# Designing a minibinder for a Blastomonas protein

How can a small protein cover a hydrophobic patch while accommodating the acids and amides around its edge? That is the problem posed by this largely helical site on the Rho termination factor N-terminal domain-containing protein from unclassified Blastomonas.

The target sequence: MPLYTVMTRLLGREPNSEDMPGSVIPMDEDEARELVDLGVLEPAPDDAVATDGSDPIEAALGSLNLKQLKAFAAAAQVDLGSVAKKAEIQQLLALTVDRDDADQVAAFIVMAETAKAS

The starting binder, with 72 residues and three helices: SSKPSKKEAIKIFKALIASAAKILNALEKGDPEEAEENLKEFKKNAKELGGEIFAALAEKLEKAIEELKKKQ

In silico complex, binder last:
Amino acid sequence: MPLYTVMTRLLGREPNSEDMPGSVIPMDEDEARELVDLGVLEPAPDDAVATDGSDPIEAALGSLNLKQLKAFAAAAQVDLGSVAKKAEIQQLLALTVDRDDADQVAAFIVMAETAKAS
Amino acid sequence: SSKPSKKEAIKIFKALIASAAKILNALEKGDPEEAEENLKEFKKNAKELGGEIFAALAEKLEKAIEELKKKQ
């Protein structure tokens, strides 16, 4: 199932993290076609990772655009080397947090939100 | 000259996450003294990384601790 980046919050729906601008969601190509034509969705890169409401680390990183991900990595002094793809940067950042520690997960989300607001 | 190596930077950032986690936990428990102790460590790690993003977060966390003290 192809992945799409949400560009504009969907009107007439209740808010959830998967419908927020910057989220990467799976959608059937035929269903997505009209929304892409309207500019509501954009095709995601082949290496993109879907935003999953059950994984808060992936959700927080998925909410950041490429510029924000690079800024977060720069602030953390995580060396990207030649990595330029969004999903690869997300994977590098995700390795810094202990997913089994709920307090560290909460802290990482706040730190990602701080990077987003920058 | 104070920039950490690639390997050291990963350790410092993991320590930053850990100290932030302890601050948030202390705030949730209503323990501003514990939060302040961990804020010192957070600020040290943020300074070693040298960026503005986590220095700004340190200021927000400091304000949160001050607000907690006012409620007590």
């Amino acid at each position: 199932m192809p992945l799409y980046t949400v560009m504009t919050r969907l009107l007439g729906r209740e808010p959830n993290s998967e419908d927020m601008p910057g989220s990467v969601i799976p959608m059937d190509e035929d269903e997505a076609r009209e929304l892409v034509d309207l500019g509501v969705l954009e095709p995601a890169p082949d290496d993109a990772v879907a935003t999953d409401g059950s994984d808060p680390i992936e959700a927080a990183l998925g909410s950041l655009n490429l510029k924000q991900l690079k800024a977060f990595a720069a602030a953390a002094q995580v060396d990207l080397g030649s990595v330029a793809k969004k999903a690869e940067i997300q994977q590098l950042l995700a390795l810094t947090v202990d997913r089994d520690d709920a307090d560290q997960v909460a802290a990482f989300i706040v730190m990602a939100e701080t990077a987003k607001a920058s | 000259s104070s920039k950490p190596s690639k390997k050291e930077a990963i350790k410092i950032f993991k320590a930053l996450i850990a100290s932030a986690a302890k601050i948030l936990n202390a705030l949730e428990k209503g323990d501003p003294e514990e939060a302040e102790e961990n804020l010192k460590e957070f600020k040290k790690n943020a300074k070693e990384l040298g960026g503005e993003i986590f220095a700004a977060l340190a200021e927000k966390l400091e304000k949160a601790i001050e607000e907690l003290k006012k409620k007590q």

All structures here are modelled, and all effects on binding are predicted from them rather than measured. Residues belong to the binder unless identified as the target's.

## Helix 1 and its flanks

What happens with I10R, E33K and A56K, one in each helix, where none of the old residues steadily touches the target?

Computed binding goes down sharply, and no reliable binding arrangement emerges. The starting contacts do not explain the loss.

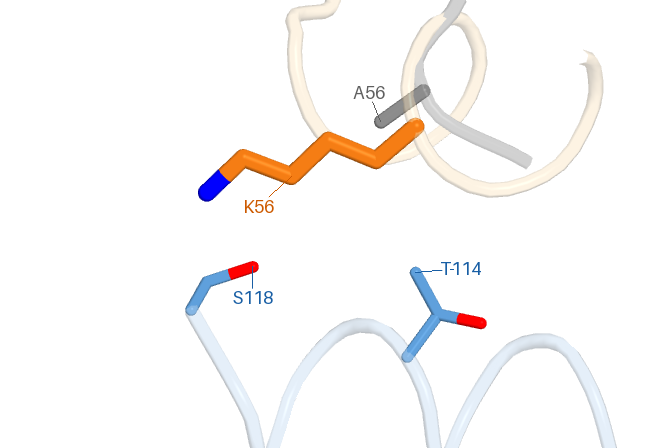
A56K near target T114 and S118, with the old side chain gray, the new one orange and target residues blue. In every panel, a dashed line is a polar contact in that particular model; the text follows the consensus of the predictions, so the two can differ.

What about K14Q and L57R, when K14 rests on target T96, and L57 in helix 3 on target V110 and M111?

Computed binding goes far down, leaving the binder's placement uncertain. Burying arginine's charge against valine and methionine may be costly, though K14Q could contribute.

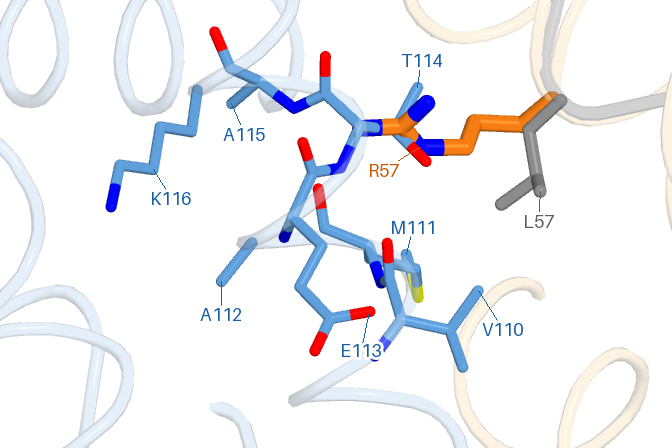
L57R overlaid on the earlier pose, with target V110, M111 and T114.

How do K6P, A18R, A20S and N25R fare in helix 1? K6 forms a salt bridge with target D79, N25 hydrogen-bonds to target D103, and the alanines graze target Q104, A107 and M111.

Computed binding goes down steeply, with no dependable complex. Proline removes the bridging charge and may distort the helix, while serine may be too polar for its surroundings.

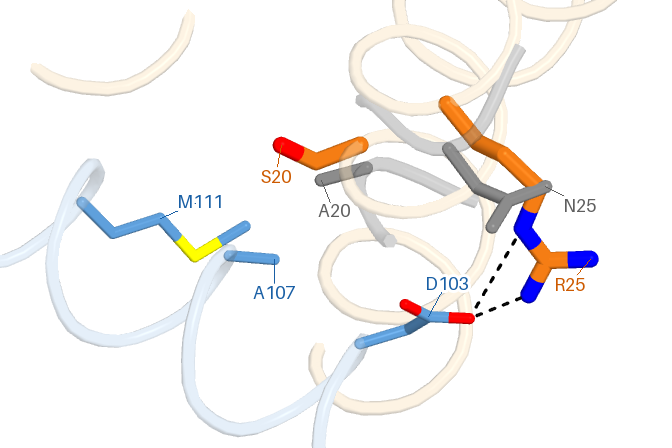
A20S and N25R with target D103, A107 and M111.

What follows from K6R, K14T and E48T, which alter the bridge to target D79, the packing on target T96 and a glancing contact with target Q77?

Computed binding goes down heavily, and the docking is unresolved. Arginine keeps the positive charge, and the contacts offer no clear cause.

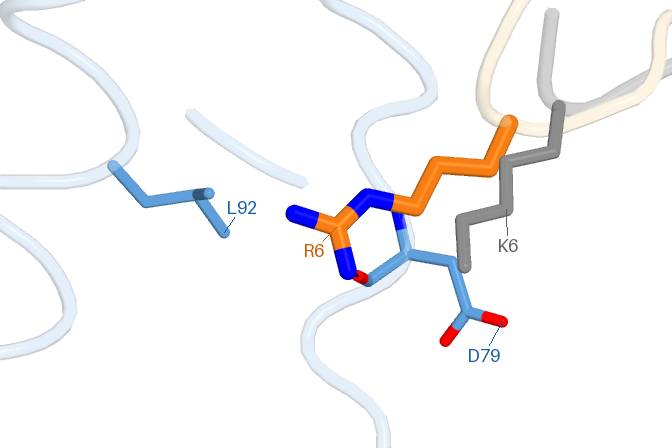
K6R with target D79 and L92.

And K14I with A21Q, where K14 meets target T96 and A21 sits against target D103 and Q104?

Computed binding again goes far down, without a trustworthy structure. Glutamine may not fit alanine's space, though losing K14 could also matter.

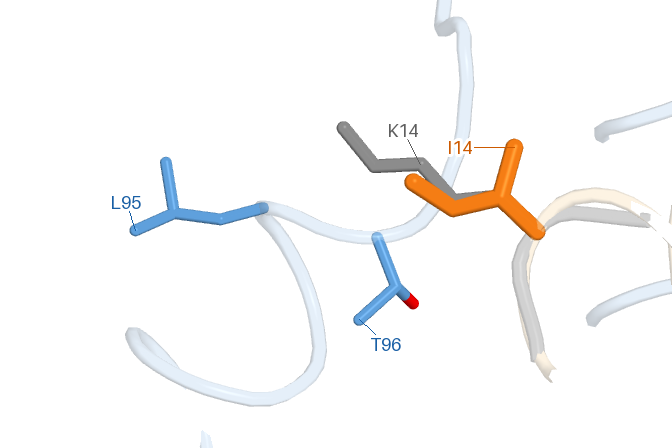
K14I overlaid on the earlier pose, with target L95 and T96.

## The hydrophobic center

What do F13A, L16V, L24A and L49I do? F13 nestles among target F72, A76, T96, F108 and M111. L16 touches target M111, L24 target A107, and L49 target A76 and Q77.

Computed binding goes down sharply, and no convincing interface forms. Shortening the helix 1 side chains probably leaves the hydrophobic patch poorly covered.

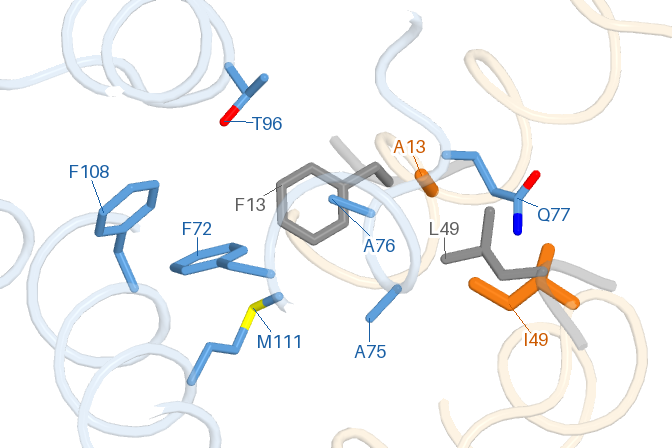
F13A and L49I with target F72, A76, Q77, F108 and M111.

What if P4S changes the loop proline lying against target Q77, while I17G removes the side chain touching target T96, V97, Q104 and M111?

Computed binding goes a long way down, with placement unclear. Glycine plausibly leaves a cavity and loosens helix 1, although its effect is not isolated.

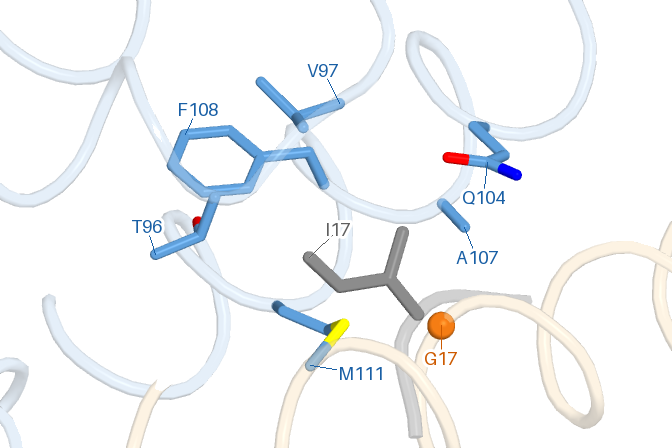
I17G overlaid on the earlier pose, with target T96, V97, Q104 and M111.

How about A9P, F13Q and I17S, which change an alanine brushing target A76 and Q77 and both of those residues lying over target T96 and M111?

Computed binding goes down greatly, and no arrangement is credible. Polar side chains likely suit this patch poorly, and proline may kink the helix.

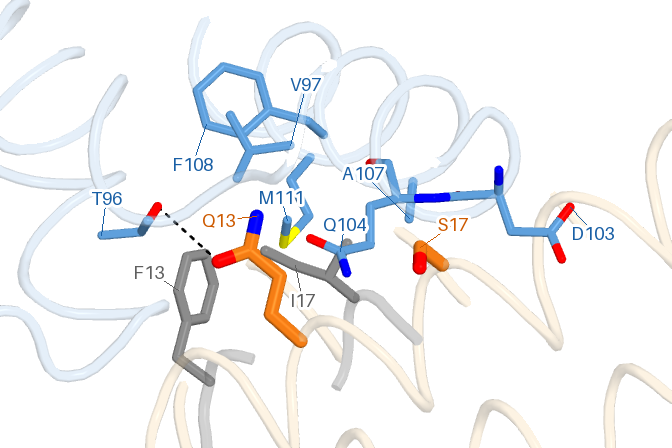
F13Q and I17S with target T96, V97, F108 and M111.

What comes of F13M, I17Y, A18H and L49F, which reshape the same central contacts, a light touch on target Q104 and the packing against target A76 and Q77?

Computed binding goes far down, again without a reliable complex. The replacements are largely hydrophobic, suggesting that shape matters too.

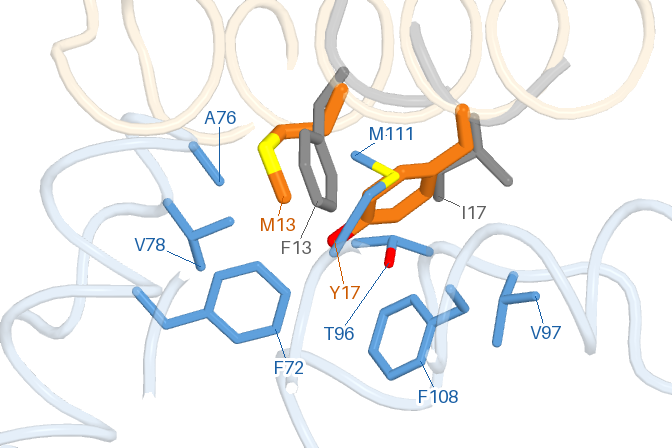
I17Y and F13M overlaid on the earlier pose, with target F72, T96, F108 and M111.

## The rim and neighboring positions

What is the effect of A18R, E28S and A56K, when A18 only skims target Q104 and the others make no lasting contact?

Computed binding goes up, and this design replaces the start as the running best. R18 still skims target Q104, K56 grazes target T114 and S118, and L57 gains packing against target T114. Helix 3 may sit more snugly, but no single substitution can take the credit.

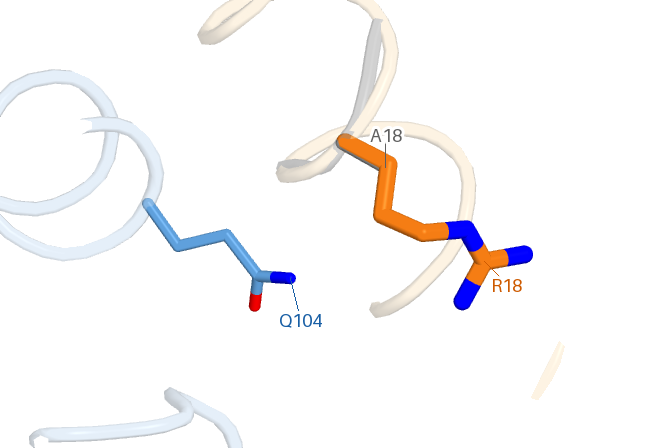
A18R beside target Q104, with the old binder overlaid on the new pose.

From there, what do P4K, S28G, L49Y and L68A bring? P4 and L49 both lie against target Q77, with L49 adding a backbone hydrogen bond, while S28 and L68 have no steady target partner.

Computed binding goes down steeply, and the docking becomes uncertain. Tyrosine may crowd the target loop, or glycine and alanine may weaken the binder's fold.

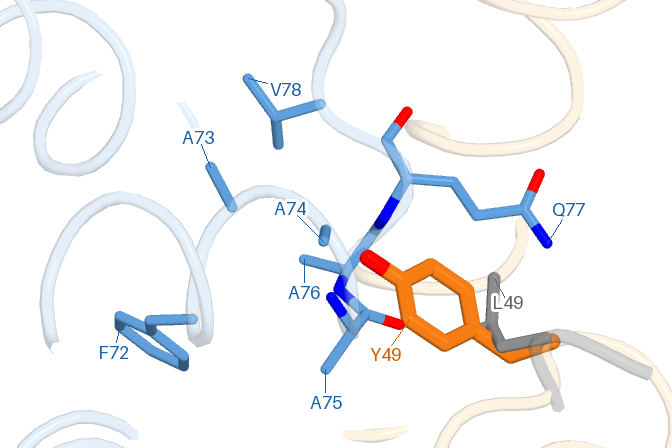
L49Y overlaid on the earlier pose, with target A75, A76 and Q77.

What about N25R and E48K, at residues that in the running best only brush target D103 and Q77, respectively?

Computed binding holds about level, so neither is kept in this round. Both new side chains still touch their partners lightly, which may be why little changes.

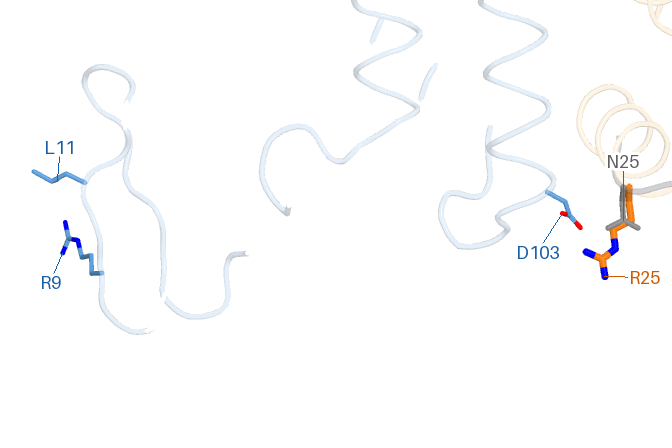
N25R with target R9, L11 and D103.

And if N25R comes with K3S, I10S and K60E? N25 grazes target D103, loop residue K3 grazes target Q77, and I10 and K60 lack steady contacts.

Computed binding goes up, and all four join the running best. R25 still grazes target D103, neither serine engages the target, E60 brushes target T114, and K56 now packs against that threonine. The gain may come from this edge of helix 3, though the substitutions are not separated.

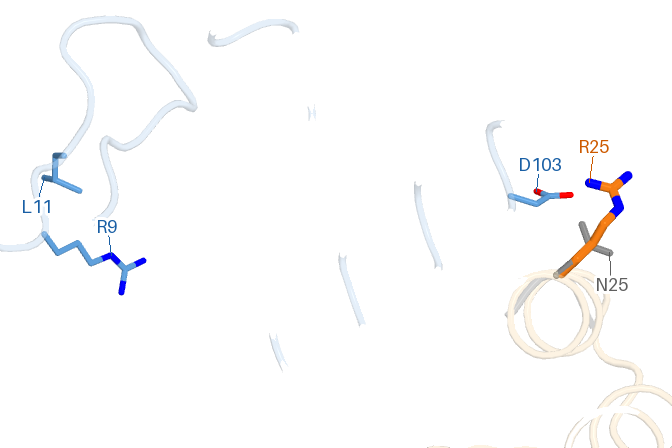
N25R beside target D103, with target R9 and L11 also drawn.

What happens when P4L and K6Y replace the proline against target Q77 and the lysine bridging to target D79?

Computed binding is essentially unchanged, and the running best stays. L4 only skims target Q77, while Y6 lies against target V78 and D79. That packing may compensate for the lost salt bridge.

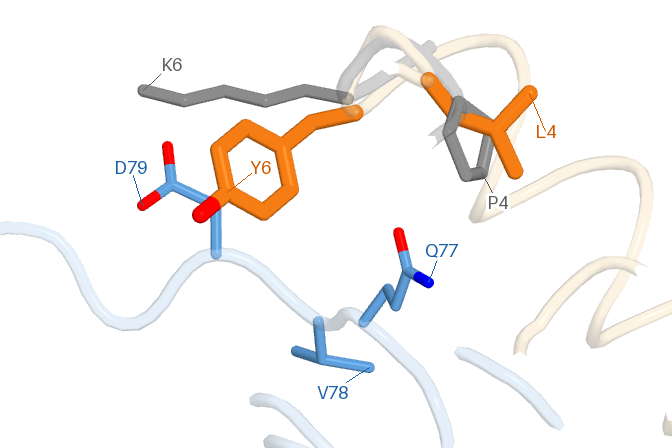
K6Y and P4L with target Q77, V78 and D79, the old binder overlaid on the new pose.

How do K6E, A21I and F54Y fare? K6 pairs with target D79, A21 meets target D103 and Q104, and F54 in helix 3 covers target F72, A75, A76 and M111.

Computed binding goes down sharply, leaving no dependable structure. Repulsion between acids, crowding at position 21 and a buried tyrosine hydroxyl are all plausible causes.

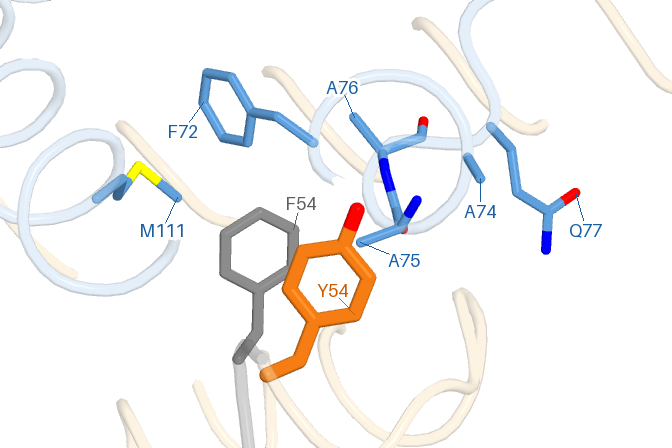
F54Y overlaid on the earlier pose, with target F72, A75, A76 and M111.

What do E33K and E48K do in helix 2, where E33 has no steady contact and E48 just reaches target Q77?

Computed binding goes up, and both are kept. K33 has no steady partner, and K48 still only brushes target Q77. Elsewhere, F42 gains packing on target M111 and L49 loses it on target A76. The added positive charge may suit this acidic target, but direct contacts do not explain the gain.

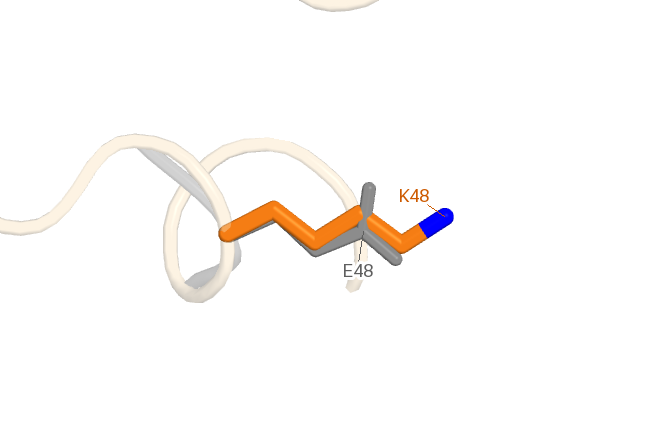
E48K, with no target residue close enough to be drawn.

## The whole interface

That last design is the overall best, with predicted binding far above the start. It carries K3S, I10S, A18R, N25R, E28S, E33K, E48K, A56K and K60E.

Its sequence: SSSPSKKEASKIFKALIRSAAKILRALSKGDPKEAEENLKEFKKNAKKLGGEIFAKLAEELEKAIEELKKKQ

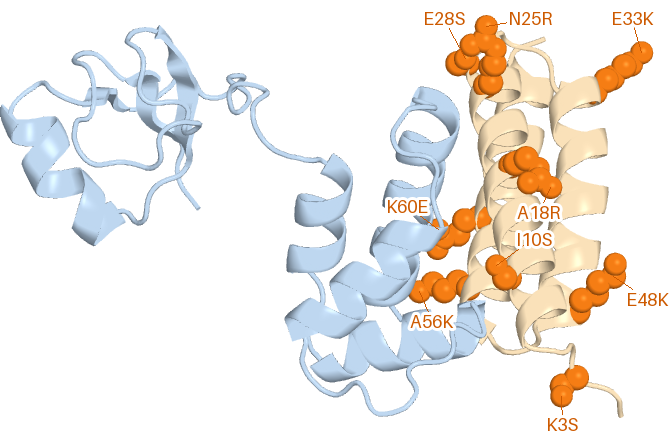
The final complex, with the target pale blue, the binder pale orange and side chains that differ from the start as orange spheres.

What does this target want from a binder? The predictions favor a closely fitted hydrophobic center: phenylalanines at 13 and 54 over target F72 and M111, surrounded by aliphatic L16, I17, L24, L49, I53 and L57, with a small alanine at 21.

At the rim, they favor polar and mostly positive side chains. In the final model, K6 and R25 form salt bridges with target D79 and D103, while K14 and K56 hydrogen-bond to the backbone of target T96 and A117. Position 6 also appears to tolerate tyrosine.

The predictions argue against shrinking, enlarging or adding polarity to the central residues, and against prolines in helix 1, although each warning rests on combined substitutions. Every computed gain comes from changing the periphery while keeping the central side chains.